How does an antibody grip a surface that is greasy and charged at once? Our target, a sterol-binding domain protein from Cytophagales, presents methionines and a phenylalanine right beside a group of lysines. A binder has to cover the nonpolar side chains while leaving the charged ones either paired or in water.

Here is the target: MTLQELTDNIRSRVANADSLDATAKLVTDQGVVFINAKQSPATVSNDDAPADCEMHVSVNDLEKMGTGDLNPMMAFMTGKLKVKGDMGVAMKLGQVMG

And here is the starting antibody Fv: VH: QVQLQESGPGLVKPSETLSLTCTVSGFSINDDNWHWVRQAPGKGLEWLGVIILFGKTYYNTPFTSRLTISVDTSKNQFSLKLSSVTAADTAVYYCARAEWEILDHWGQGTLVTVSS VL: EIVLTQSPDFQSVTPKEKVTITCRASQSVGDDLHWYQQKPDQSPKLLIKHASTLVSGIPSRFSGSGSGTDFTLTINSLEAEDAATYYCQQTDSLPFTFGQGTKLEIK

Numbering runs sequentially along each chain, without an antibody numbering scheme. I label antibody residues heavy-chain or light-chain, and unlabelled residues belong to the target. At the outset, heavy-chain CDR2 covers Phe76, Met77, Val83 and Met87, while the light chain meets Lys64, Met77, Thr78 and Lys80.

Each step makes its swaps on the best design so far, which I call the template. All structures and binding outcomes here are computational estimates, and none has been measured.

We begin with light-chain Asp92Gly, in CDR3, where the aspartate has a backbone hydrogen bond with Lys80. The variant ranks worse. Its pose is too uncertain to read contacts from, so I can only suggest that glycine makes the loop too flexible.

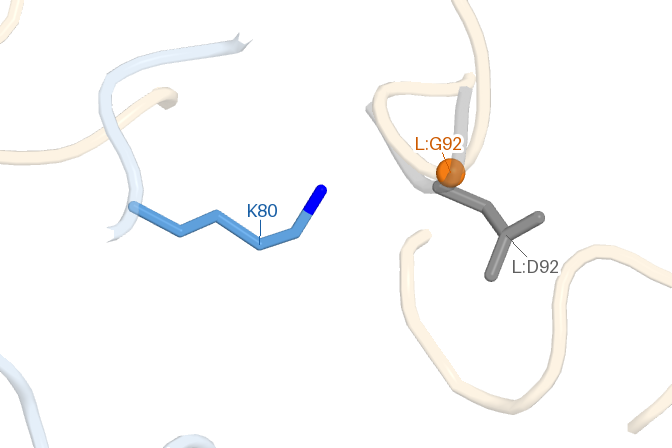
Light-chain Asp92Gly is shown near Lys80, with the old side chain gray, the new one orange and target residues blue, as in every close-up. Each close-up shows one of several predicted models, with close polar atoms joined by dashes; the description keeps to bonds found in a majority of the models.

Heavy-chain Ile52Ala shortens a CDR2 side chain lying against Phe76 and Met77, on a target helix. This is predicted to be advantageous, and it enters the template. Alanine still touches both residues, and heavy-chain Asn33 gains a hydrogen bond to the Met77 backbone. The smaller side chain probably lets the helix settle closer.

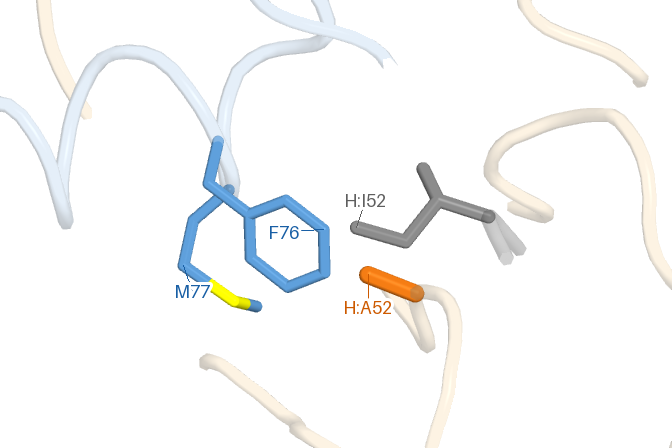
Heavy-chain Ile52Ala is shown with Phe76 and Met77.

In light-chain CDR3, Thr91Ser removes a methyl group from a residue that has a backbone hydrogen bond with Lys80. The calculation favors it, so we keep it. That bond persists, while the neighboring one from light-chain Asp92 disappears. The contacts don't explain the gain, though relief of crowding is possible.

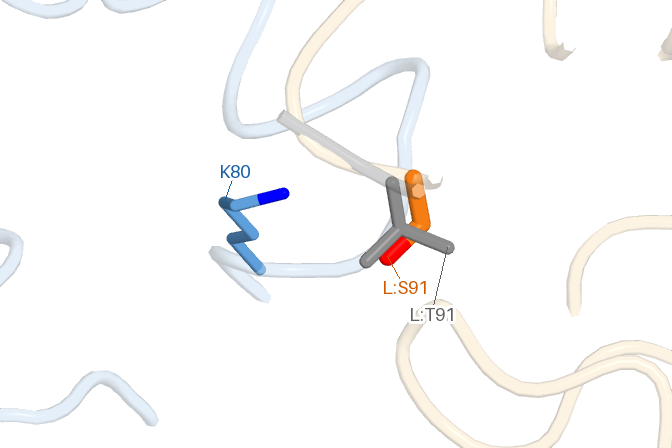
Light-chain Thr91Ser appears beside Lys80.

Next, heavy-chain Val50Ile enlarges a CDR2 residue that only grazes Met77. The result is expected to be a weaker binder, and valine stays. Isoleucine makes fuller contact with Met77, but heavy-chain Asn33 loses its hydrogen bond to that residue's backbone. The extra bulk may hold those partners apart.

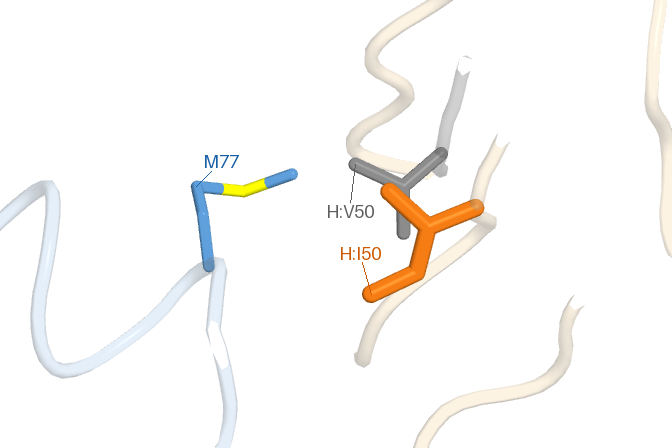
Heavy-chain Val50Ile is drawn with Met77.

Now take heavy-chain Lys56Phe + Glu101Asp. The lysine, in CDR2, rests on Phe76 and Met77, and the glutamate, in CDR3, on Thr78 and Lys80. The pair ranks better and joins the template. Phenylalanine keeps the lysine's partners, while aspartate stays against Lys80 and forms a salt bridge with it. Nearby, heavy-chain Phe54 picks up Val83 as heavy-chain Leu53 eases off Phe76. A ring plausibly suits the greasy patch, and a shorter acid may position its charge better, but we can't divide the credit.

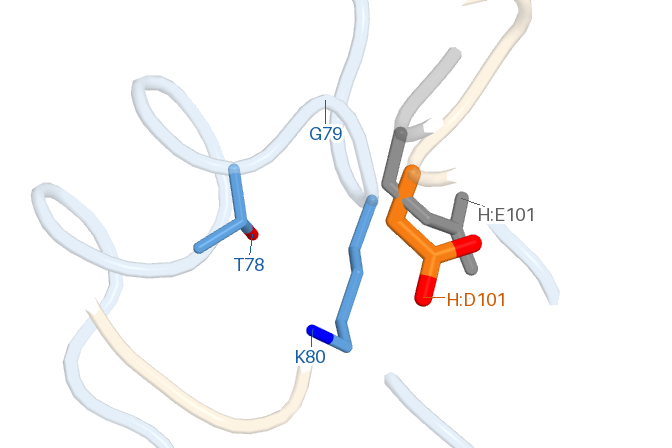
Heavy-chain Glu101Asp is shown with Thr78, Gly79 and Lys80.

Heavy-chain Phe54Leu + light-chain Leu94Ile alters nonpolar contacts on both chains. The phenylalanine touches Val83 and Met87, and the CDR3 leucine touches Met74, Met77 and Thr78. The calculation disfavors the combination, so neither swap is kept. Light-chain Ile94 retains its partners, but heavy-chain Leu54 loses Val83. That loss may be the cost, despite new contacts from heavy-chain Leu53 to Phe76 and light-chain Ser93 to Met74, although this step isolates neither swap.

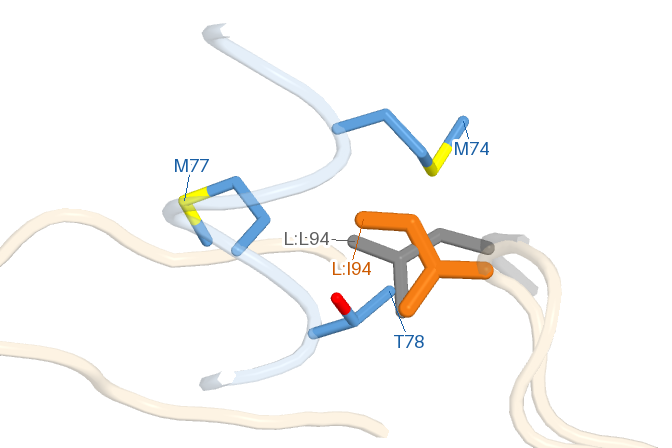
Light-chain Leu94Ile appears with Met74, Met77 and Thr78.

With heavy-chain Ala52Tyr, we put an aromatic ring where alanine meets Phe76 and Met77. This is predicted to be severely damaging, and alanine remains. Tyrosine touches Met77 and bonds to its backbone, and salt bridges form to Lys64 and Lys84 elsewhere. However, heavy-chain Asn33 loses its hydrogen bonds to the Phe76 and Met77 backbones, and heavy-chain Phe56 loses Met77. Since alanine also outranks isoleucine, I infer that this position has little room.

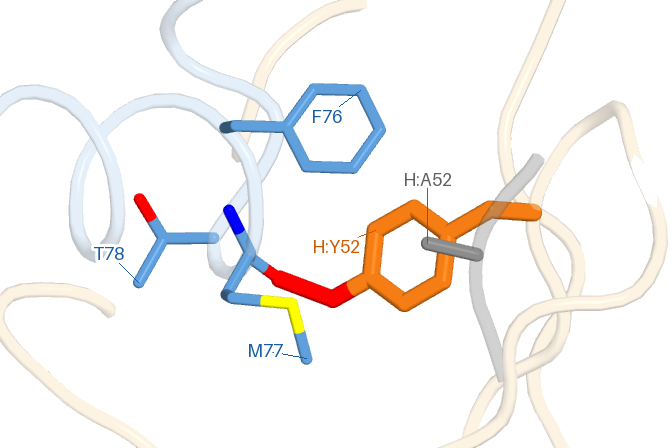
Heavy-chain Ala52Tyr is drawn with Phe76, Met77 and Thr78.

Light-chain Asp92Trp replaces an aspartate that now just brushes Met74, Thr78 and Lys80. The ranking hardly moves, and the template is unchanged. Tryptophan reaches Lys64, to no apparent benefit. This position seems not to need its charge, which fits the idea that glycine's earlier trouble lies in the backbone.

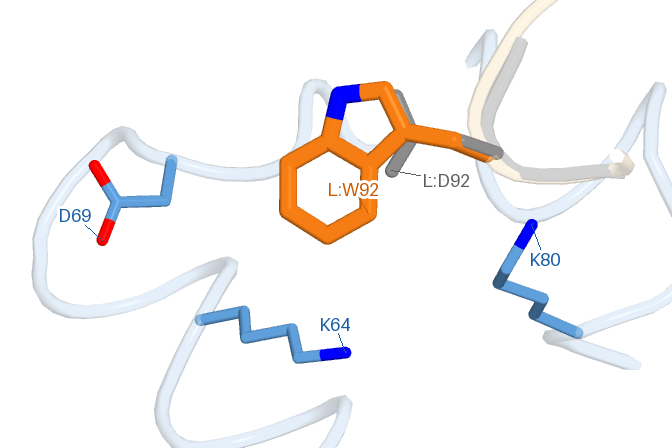
Light-chain Asp92Trp is shown with Lys64, Asp69 and Lys80.

Heavy-chain Phe54Ile exchanges the ring on Val83 and Met87 for a branched aliphatic group. We get a design that is expected to be a weaker binder, and set it aside. Like leucine, isoleucine keeps only Met87, suggesting that reach matters here as well as greasiness.

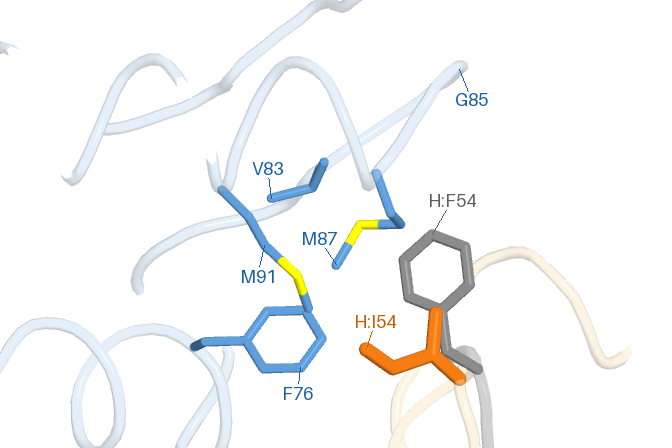
Heavy-chain Phe54Ile appears among Phe76, Val83, Gly85, Met87 and Met91.

Back in light-chain CDR3, Ser93Asn changes a residue in faint contact with Met74 and Thr78. It is predicted to be tolerated, ranking about level, and isn't carried forward. Asparagine leans more fully on Met74, but that contact apparently adds little.

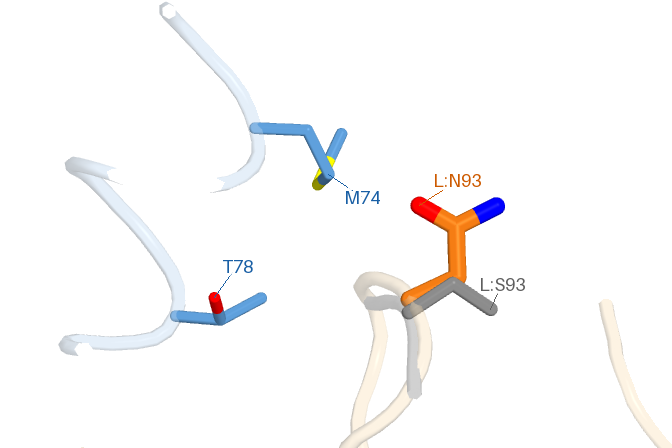
Light-chain Ser93Asn is drawn beside Met74 and Thr78.

Consider heavy-chain Glu99Tyr + light-chain Ser91Leu, one swap in each CDR3. The glutamate has no consistent target partner, and the serine has its backbone hydrogen bond with Lys80. This pair ranks far worse and is dropped. Tyrosine merely skims Lys82, leucine keeps the backbone bond, and light-chain Asp92 regains its own. But heavy-chain Asp101 loses both its packing and its salt bridge with Lys80, and heavy-chain Phe54 loses Val83. Added bulk from either swap may disturb the fit around Lys80.

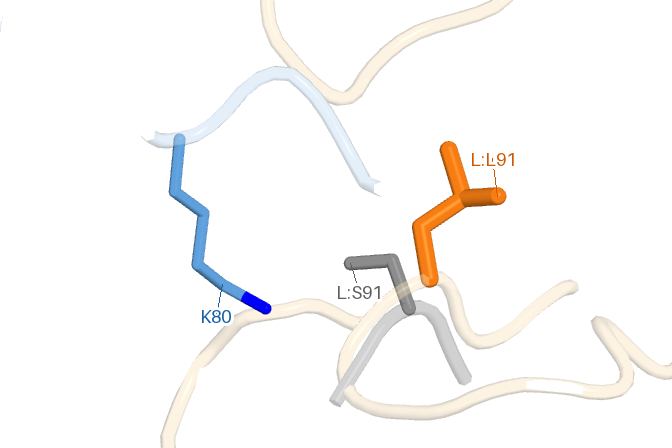
Light-chain Ser91Leu is shown next to Lys80.

Heavy-chain Leu53Thr puts a smaller, more polar residue into CDR2, where leucine makes only glancing contact with Phe76 and Val83. The variant is expected to be a stronger binder and becomes the template. Threonine touches those residues just as lightly, while light-chain Ser93 gains contact with Met74. The local contacts offer no explanation, though the Fv may sit a little differently.

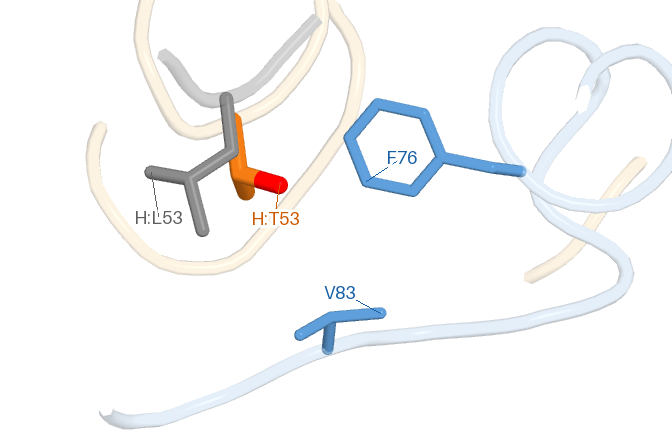
Heavy-chain Leu53Thr appears with Phe76 and Val83.

In light-chain CDR1, Asp32Gln substitutes an amide for an acid that forms a salt bridge with Lys80. It is disfavored by the calculation, so aspartate stays. Glutamine hydrogen-bonds to Lys80 and to the Thr78 backbone, but these neutral bonds probably can't replace the charge pairing.

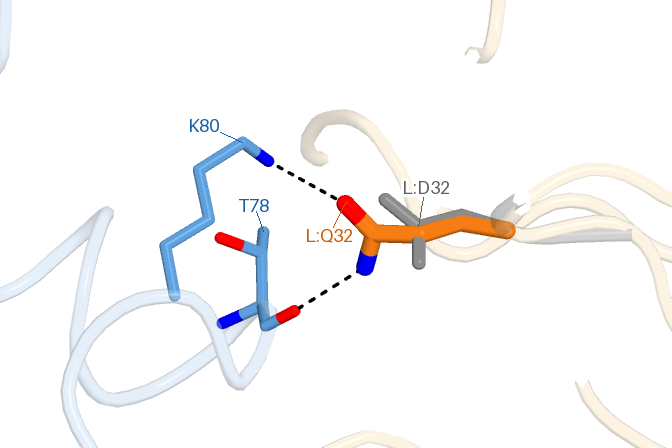
Light-chain Asp32Gln is shown with Thr78 and Lys80, with the previous binder superimposed on the new pose.

Heavy-chain Phe54Val acts on a ring that, in this template, spans Phe76, Val83 and Met87. The swap is predicted to be damaging and isn't kept. Valine manages only a light touch on Met87, and is presumably too short to cover the patch.

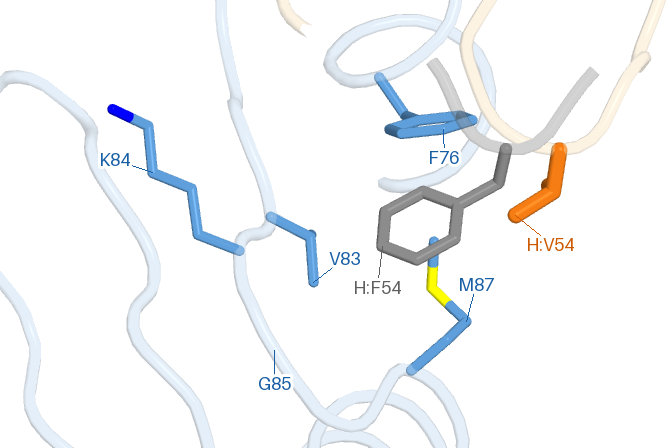
Heavy-chain Phe54Val is drawn with Phe76, Val83, Lys84, Gly85 and Met87.

Heavy-chain Phe54Met offers those same partners a long, flexible, nonpolar chain. It ranks worse than the template, which stands. Methionine reaches Val83 and Met87 but misses Phe76, so length alone seems not to substitute for a broad, flat ring.

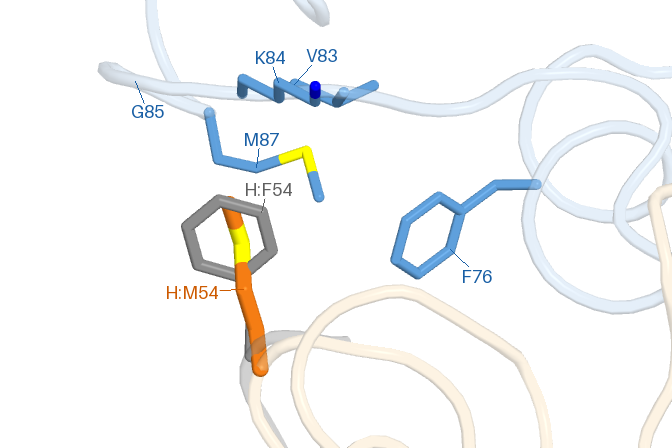
Heavy-chain Phe54Met appears among Phe76, Val83, Lys84, Gly85 and Met87.

Light-chain Ser93Asn comes up again, this time with serine already resting against Met74. The calculation has no real preference, and we retain serine. Asparagine holds the same contact, suggesting that either small polar residue serves.

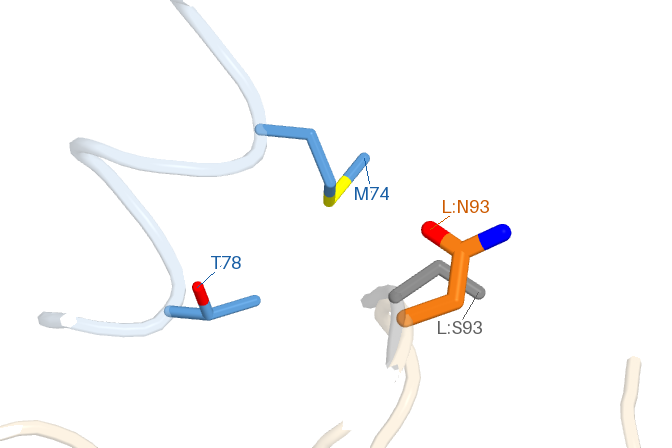
Light-chain Ser93Asn is shown with Met74 and Thr78.

Heavy-chain Phe54Asn brings an amide to the position covering Phe76, Val83 and Met87. This design is expected to be a weaker binder and is left behind. Asparagine keeps only Phe76, with which heavy-chain Phe56 now loses contact. A small polar group is probably a poor cover for this nonpolar surface.

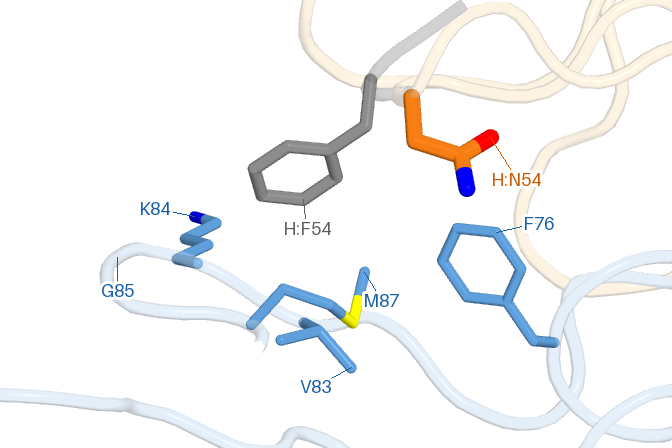
Heavy-chain Phe54Asn is drawn with Phe76, Val83, Lys84, Gly85 and Met87.

Heavy-chain Phe56Ile + Trp100Gly replaces two aromatics. The phenylalanine lies against Phe76, Met77 and Met87, and the CDR3 tryptophan against His56, Lys80 and Lys82. Together the swaps are predicted to be damaging, and neither is adopted. Isoleucine gives up Met87, and glycine only grazes Thr78 and Gly79, although heavy-chain Asp31 gains a backbone hydrogen bond with Lys82. Lost packing is the likely cause, but we can't say which ring matters more.

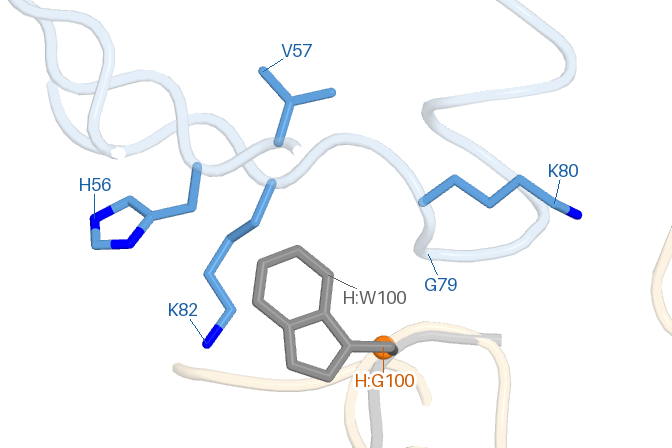
Heavy-chain Trp100Gly is shown with His56, Val57, Gly79, Lys80 and Lys82.

The best design of the series therefore carries heavy-chain Ile52Ala + Leu53Thr + Lys56Phe + Glu101Asp and light-chain Thr91Ser. It ranks far better than the start, and its interface is predicted with confidence.

Here is its sequence: VH: QVQLQESGPGLVKPSETLSLTCTVSGFSINDDNWHWVRQAPGKGLEWLGVIATFGFTYYNTPFTSRLTISVDTSKNQFSLKLSSVTAADTAVYYCARAEWDILDHWGQGTLVTVSS VL: EIVLTQSPDFQSVTPKEKVTITCRASQSVGDDLHWYQQKPDQSPKLLIKHASTLVSGIPSRFSGSGSGTDFTLTINSLEAEDAATYYCQQSDSLPFTFGQGTKLEIK

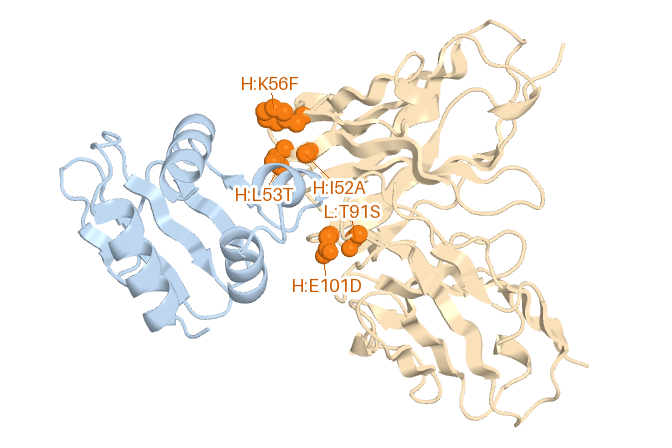
The whole final complex shows the target in pale blue, the binder in pale orange and the side chains that differ from the start as orange spheres.

So what does this target want? Over Phe76, Val83 and Met87, the predictions favor a broad nonpolar face, with heavy-chain Phe54 outranking every replacement tried. They also favor heavy-chain Phe56 beside it and heavy-chain Trp100 against His56, Lys80 and Lys82, though that evidence comes from paired swaps. Light-chain Leu94 and light-chain Phe96 complete the nonpolar cover around Thr78.

Close to the helix, the predictions favor small residues: heavy-chain Val50 and heavy-chain Ala52 appear to leave heavy-chain Asn33 within reach of the Met77 backbone, and threonine outranks leucine at heavy-chain position 53. Around Lys80, they favor the acids light-chain Asp32 and heavy-chain Asp101, with compact light-chain Ser91 supplying a backbone bond. Light-chain positions 92 and 93 allow some variation, though glycine at 92 is disfavored. By these calculations, the things to avoid are crowding the helix, shrinking the aromatic cover and taking a charged partner away from Lys80.